The target is a bacterial DUF2262 domain-containing protein.

Target sequence: MKEKILIGKNEFTLGTDGDYVGVMDIWGKDTKVFLDIKEDQDGVIDTVVEKIRWLNDNRDKVIDVFMEDNYQYVDVINDMIEKGTFRAYAPISENDFREALVIDNVCIFIRGRNSEFTLDLYAQPDYLLGHLGNMEIDSRYEVEFGGLNG

Starting binder sequence: PFPRHPNYEGKFRFSIKVRPDGDYALFIARAYDYDTGEETRADIYIPLRGADGFTADDLIRIVAERLDITITEQHRRVIEFFYAIYQVVRR

All structures and outcomes here are computed predictions rather than measurements, so real binding may differ.

## Mutant 1: position 7

The first mutation is N to G at position 7, in a binder loop where the asparagine rests against the target's L132. It is predicted to be harmless. Glycine makes no lasting contact, and the binder's nearby F2 and H5 lose theirs too, which suggests that these loop contacts contribute little. The starting design remains the baseline, the best design so far, on which each new mutant is built.

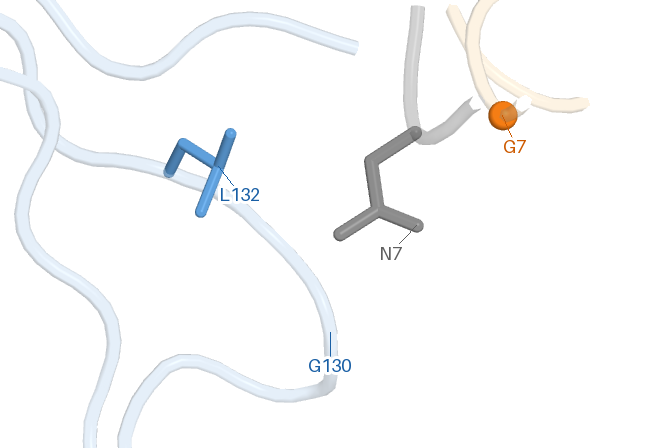
N to G at position 7, with the old side chain in gray, the new residue in orange and the target's G130 and L132 in blue. Each close-up shows one of several predicted models, with close polar atoms joined by dashes; a bond that most other predictions lack is treated as absent in the text.

## Mutant 2: positions 8, 15 and 81

This mutant combines Y to F at position 8, S to R at position 15 and F to M at position 81. In the baseline, loop residue Y8 hydrogen-bonds to the target's D120 and N149, and S15 on the first strand lies against target G147 and N149. F81, on the second helix, sits among target Y73, V76, L129 and L148.

The combination is predicted to be tolerated, and the baseline stays. The binder shifts, and F8, lacking the hydroxyl, loses its hold. R15 forms a salt bridge with target D69, while M81 meets target Y73, L128, H131 and L148. Gains may offset losses, with methionine keeping position 81 hydrophobic.

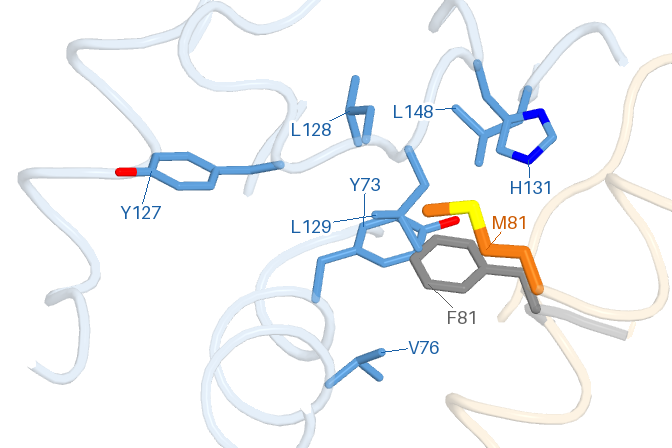
F to M at position 81, with target residues including Y73, L128, H131 and L148.

## Mutant 3: positions 8, 17 and 74

Here the mutations are Y to R at position 8, K to N at position 17 and Q to Y at position 74. Y8 bonds to target D120 and N149, strand residue K17 pairs with target E144 and bonds to the F145 backbone, and helix residue Q74 touches target G150.

The mutant ranks worse and is dropped. In a shifted pose, R8 finds no stable partner, N17 hydrogen-bonds to target D69, N70 and Y73, and Y74 bonds to the target's G150 backbone. Losing the Y8 and K17 interactions may outweigh the new bonds, but no single mutation can be blamed.

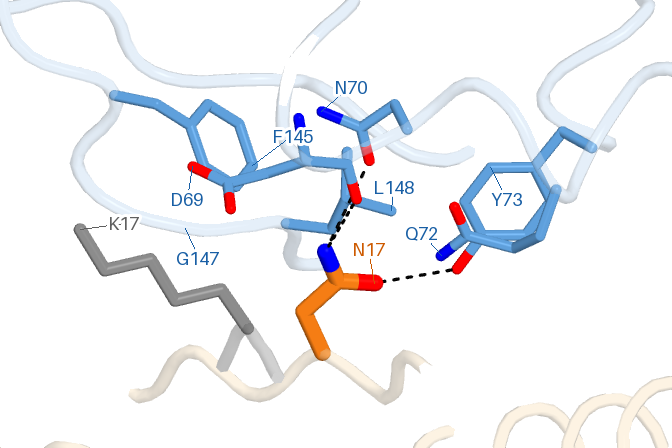
K to N at position 17, with target residues including D69, N70, Y73 and F145.

## Mutant 4: position 7

N to E at position 7 puts an acid in place of the loop asparagine beside target L132. The modelled interaction is essentially unchanged, so the baseline stands. E7 lies near the target's D104, an unfavorable pairing of like charges that an adaptable loop can perhaps absorb. As with glycine, this position appears undemanding.

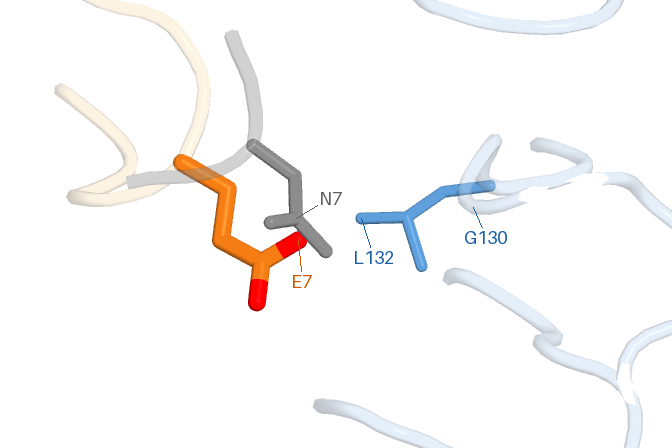
N to E at position 7, near the target's G130 and L132.

## Mutant 5: position 3

Next is P to R at position 3, where the loop proline lies against the target's F34 and C107. This is predicted to boost binding, and the mutant becomes the baseline. R3 keeps those contacts and adds a salt bridge to target D19. Arginine probably suits the site because its hydrocarbon stem can cover the nonpolar patch while its charged tip reaches the acid beyond.

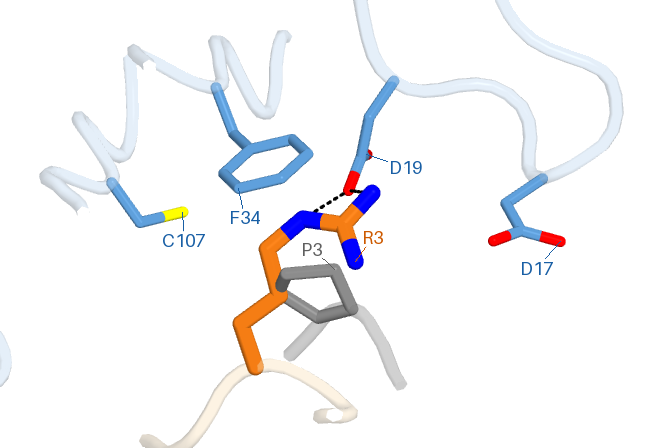
P to R at position 3, with the target's D17, D19, F34 and C107.

## Mutant 6: position 14

F to L at position 14 alters a strand residue whose backbone hydrogen-bonds to target N149 and G150. The mutation is predicted to be harmless, though it is not carried forward. L14 retains the backbone bond to G150. Since that bond uses main-chain atoms, another hydrophobic side chain can plausibly serve as well.

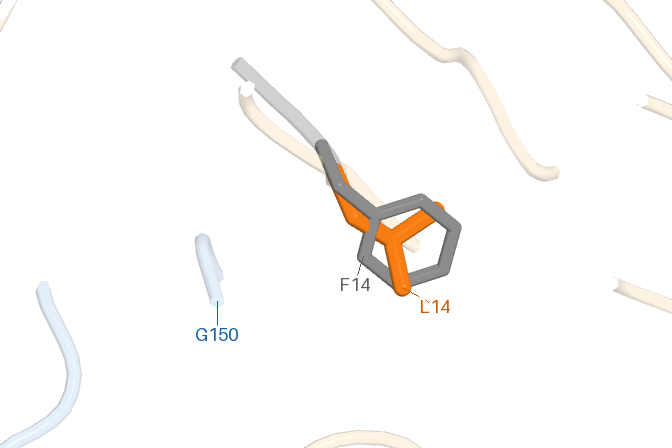
F to L at position 14, beside the target's G150.

## Mutant 7: positions 2, 3 and 91

Both ends of the binder change, with F to S at position 2, R to Q at position 3 and R to M at position 91. F2 touches target N134, R3 engages target D19, F34 and C107, and R91 forms a salt bridge with target D79.

The set is predicted to be severely damaging and is discarded. S2 meets target C107, but Q3 only grazes target T118 and M91 has no lasting partner. The backbone bond between binder F14 and target G150 also disappears. Removing salt bridges at both ends is a likely cause, although their separate costs are unknown.

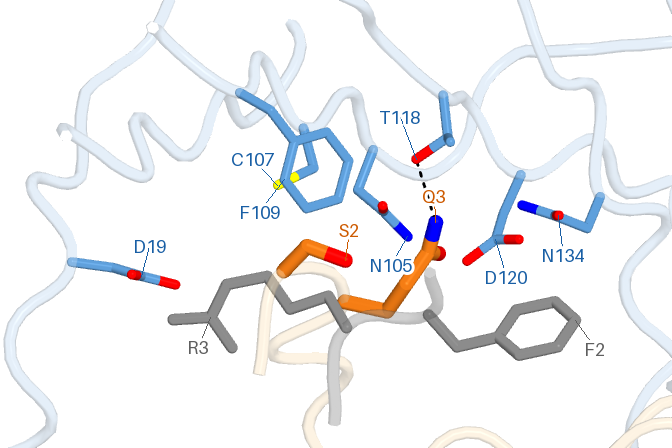
R to Q at position 3 and F to S at position 2, with target residues including D19, C107, T118 and N134.

## Mutant 8: positions 14, 19 and 75

This mutant carries F to N at position 14, R to S at position 19 and H to D at position 75. The F14 backbone bonds to target N149 and G150, strand residue R19 pairs with target D69, and helix residue H75 brushes target G150.

The modelled interaction gets weaker, and the baseline holds. N14 makes its backbone bond with target L148 instead, S19 loses contact, and D75 still only skims G150. The whole binder moves, and its R3 parts from target D19. A polar residue at position 14 may unsettle the strand's alignment, but the accompanying mutations leave this uncertain.

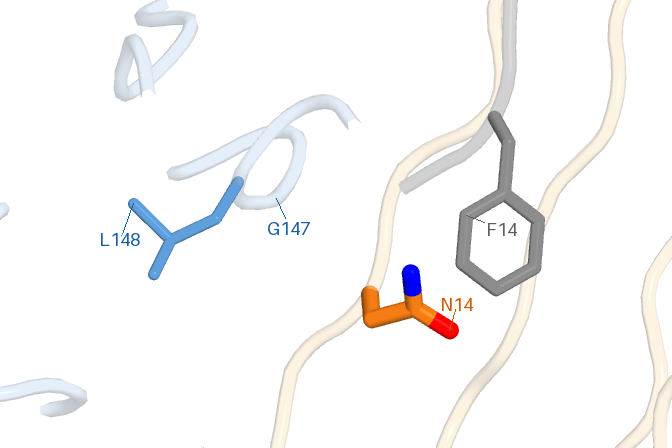
F to N at position 14, with the old binder laid onto the new pose beside the target's G147 and L148.

## Mutant 9: positions 1, 13 and 74

The mutations are P to M at position 1, R to L at position 13 and Q to R at position 74. P1 rests on target F109, strand residue R13 has a salt bridge to target D120 and a hydrogen bond to N149, and Q74 touches target G150.

Together they are predicted to diminish binding and are set aside. M1 and R74 keep the old partners, while L13 simply leans on N149. The binder's Y8 loses its bond to the N149 backbone, and its S15 loses contact too. These changes do not reveal which mutation is responsible.

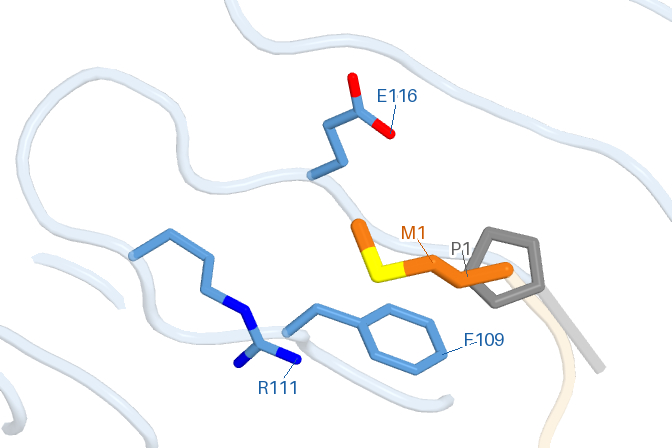
P to M at position 1, with the target's F109, R111 and E116.

## Mutant 10: positions 13, 19 and 82

R to L at position 13 now comes with R to E at position 19 and F to V at position 82. The arginines form salt bridges with target D120 and D69 respectively, and helix residue F82 contacts target L148.

This mutant ranks far better, and all three mutations enter the baseline. L13 lies against target N149, V82 still meets L148, and E19 sits near the like-charged D69. Those contacts do not explain the gain. One possibility is that a smaller residue at position 82 lets the helix settle closer, since binder H75 now presses against target G150 and the backbone of binder F81 bonds to target Y73. No mutation is isolated here, however.

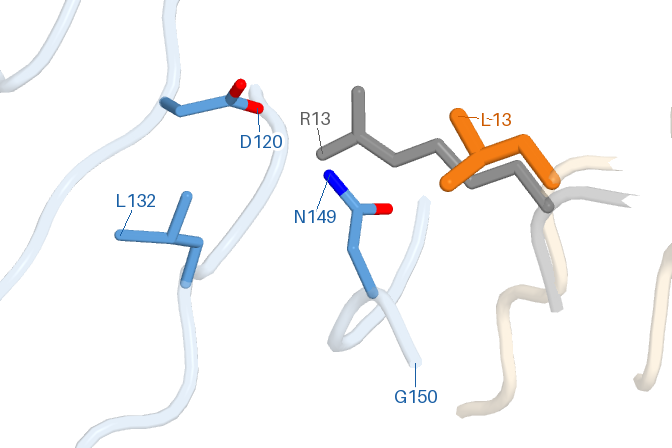
R to L at position 13, with the target's D120, L132, N149 and G150.

## Mutant 11: positions 4, 13 and 81

This set comprises R to E at position 4, L to V at position 13 and F to W at position 81. Loop residue R4 lightly touches target D17, L13 rests on target N149, and F81 nestles among target Y73, L128, L129, H131 and L148.

It is predicted to be very harmful and is not kept. E4 and V13 make no stable contacts, and binder R3 leaves target F34 and C107. W81 reaches target V76, I77 and M80 but loses L148. The larger ring may fit poorly, and an acid near target D17 may displace the loop; either could contribute.

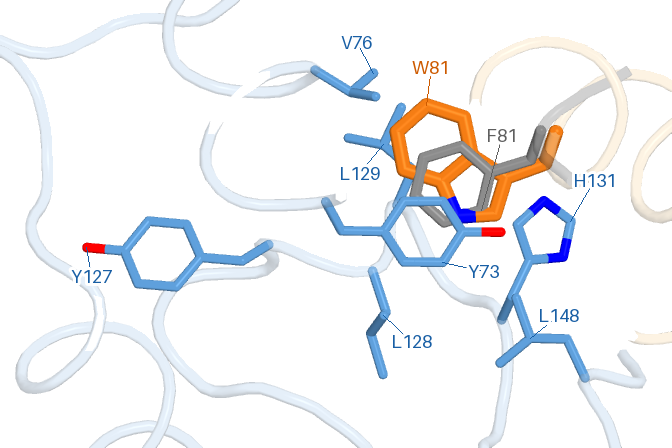
F to W at position 81, with target residues including Y73, V76, L129 and L148.

## Mutant 12: position 85

I to V at position 85 trims a helix residue that contacts the target's Q72 and Y73. The change is predicted to be tolerated, leaving the baseline in place. V85 keeps both partners, and binder F81 gains contact with target V76 and I77. Isoleucine's extra carbon seems dispensable.

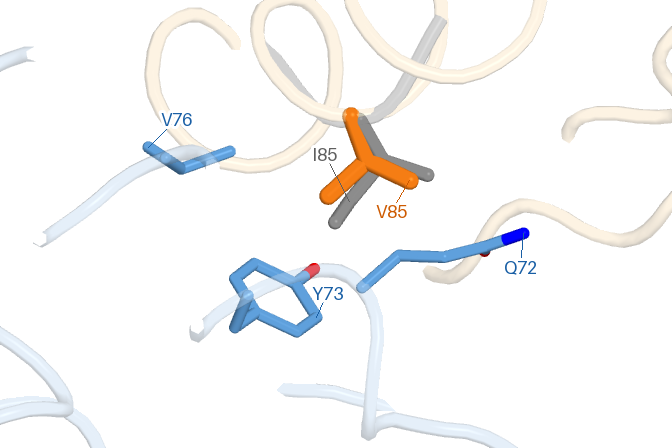
I to V at position 85, with the target's Q72, Y73 and V76.

## Mutant 13: position 89

One helical turn along, V to M at position 89 replaces a residue lying against target Q72. The mutant ranks level with the baseline and is not adopted. M89 only brushes Q72, while binder V88 trades target V76 for Q72. The neighbor may compensate at this edge of the interface.

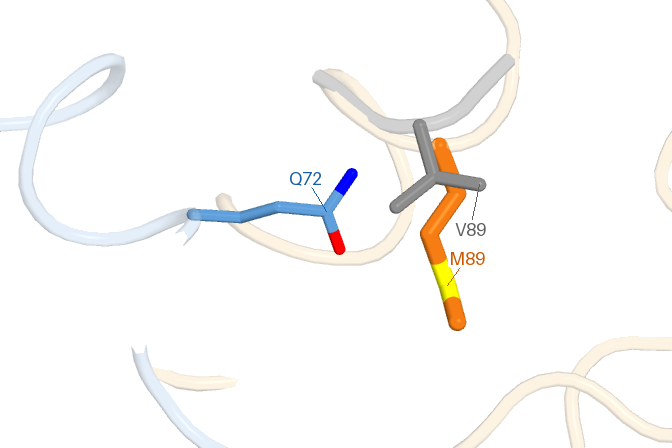
V to M at position 89, beside the target's Q72.

## Mutant 14: position 6

P to G at position 6 loosens the loop at a residue with no regular target contact. Predicted binding stays about the same, as does the baseline. G6 is also unengaged, but the pose changes: binder H5 takes up target D19 and F34 as binder R3 leaves F34 and C107. The more flexible loop apparently finds a comparable arrangement.

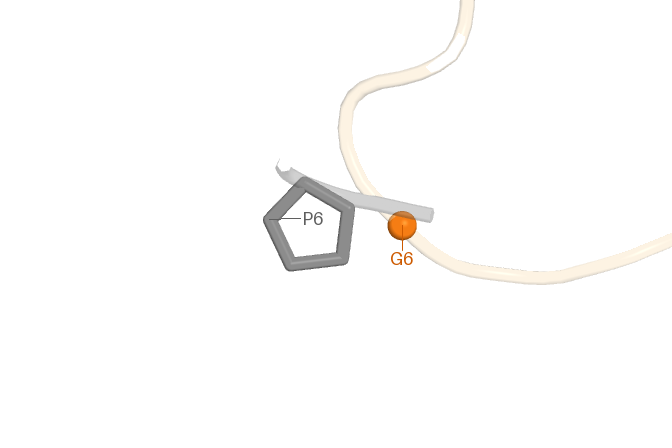
P to G at position 6, with no target residue close enough to be drawn.

## Mutant 15: positions 13, 78 and 85

Here L to R at position 13 joins V to T at position 78 and I to V at position 85. L13 touches target N149, helix residue V78 contacts target H131, L148 and G150, and I85 meets target Q72 and Y73.

The trio is predicted to be harmless but does not replace the baseline. R13 regains its salt bridge with target D120, T78 keeps valine's contacts and adds a hydrogen bond to H131, and V85 retains its partners. The added polar bonds may merely repay the cost of shedding water. The result also suggests that leucine at position 13 is not the main source of mutant 10's gain.

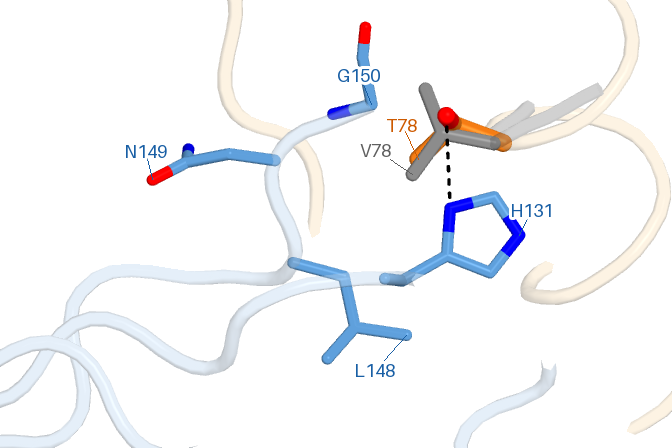
V to T at position 78, with the target's H131, L148, N149 and G150.

## Mutant 16: position 77

R to N at position 77 shortens and neutralizes a helix residue that just reaches target H131. The modelled interaction holds steady, and the baseline is retained. N77 makes the same glancing contact, so neither length nor charge seems important here.

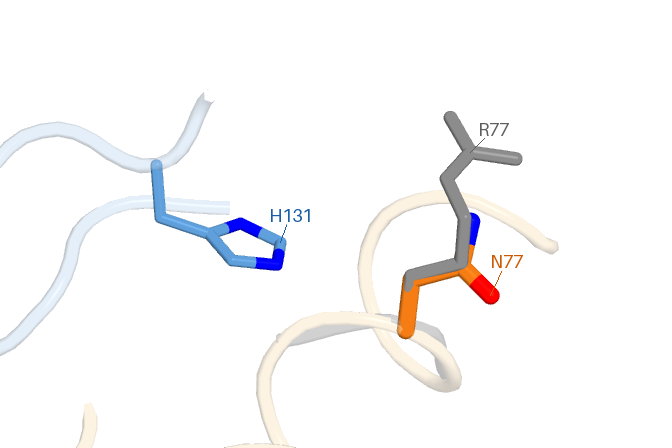
R to N at position 77, near the target's H131.

## Mutant 17: positions 1, 14 and 85

This mutant brings together P to M at position 1, F to L at position 14 and I to V at position 85. P1 rests on target F109, F14 touches target G150 and shares a backbone bond with it, and I85 contacts target Q72 and Y73.

The combination is predicted to be advantageous and becomes the baseline. M1 and V85 keep the same partners, and L14 keeps the backbone bond. Elsewhere, binder S15 hydrogen-bonds to target N149, binder F81 reaches target V76, and binder E19 is no longer close to target D69. The mutations at 14 and 85 are each neutral when tried alone, so the gain may come from methionine or from small adjustments acting together.

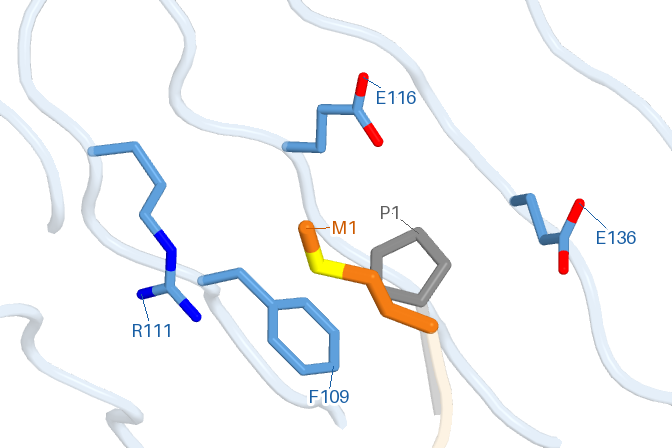
P to M at position 1, with the target's F109, R111, E116 and E136.

## What the predictions favor

Mutant 17 is the best design overall, ranking far better than the start, with a confidently predicted interface. Its new residues are M1, R3, L13, L14, E19, V82 and V85.

Final binder sequence: MFRRHPNYEGKFLLSIKVEPDGDYALFIARAYDYDTGEETRADIYIPLRGADGFTADDLIRIVAERLDITITEQHRRVIEFVYAVYQVVRR

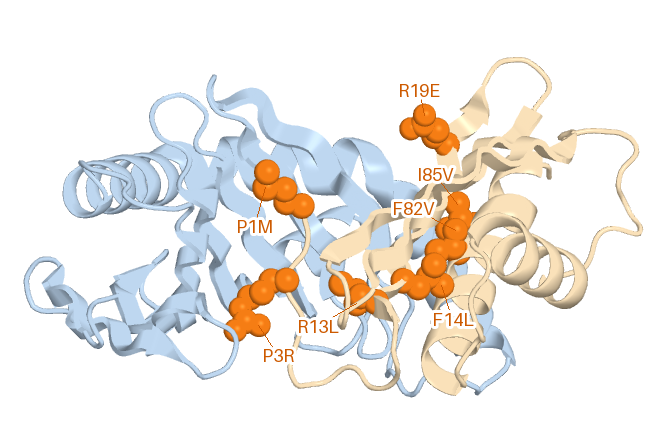
The final complex, with the target in pale blue, the binder in pale orange and the side chains that differ from the start as orange spheres.

The predictions favor a binder strand that pairs with the target's backbone, position 14 with G150 and position 16 with L148. A hydrophobic side chain, phenylalanine or leucine, suits position 14. Around this strand, binder Y8 and S15 bond to target N149, binder K17 bonds to target F145, and binder R30 pairs with target E136.

On the helix, the models favor moderately sized nonpolar residues. Binder F81 fills the patch formed by target Y73, V76, I77, L128, L129 and L148, flanked by valines at 78, 82 and 85. Near the binder's ends they favor positive charge. R3, the only mutation predicted to be helpful on its own, covers target F34 and C107 while reaching D17 and D19, and R91 pairs with target D79.

The changes to avoid are less certain, because each comes from a combined mutant: removing the arginines at 3 and 91, placing asparagine at 14 or 17, putting an acid at 4, or enlarging positions 74 and 81. Positions 6, 7, 77 and 89 tolerate the substitutions tried. Salt bridges from positions 13 and 19 appear dispensable, so overall fit seems to matter more to predicted binding than pairing every available charge.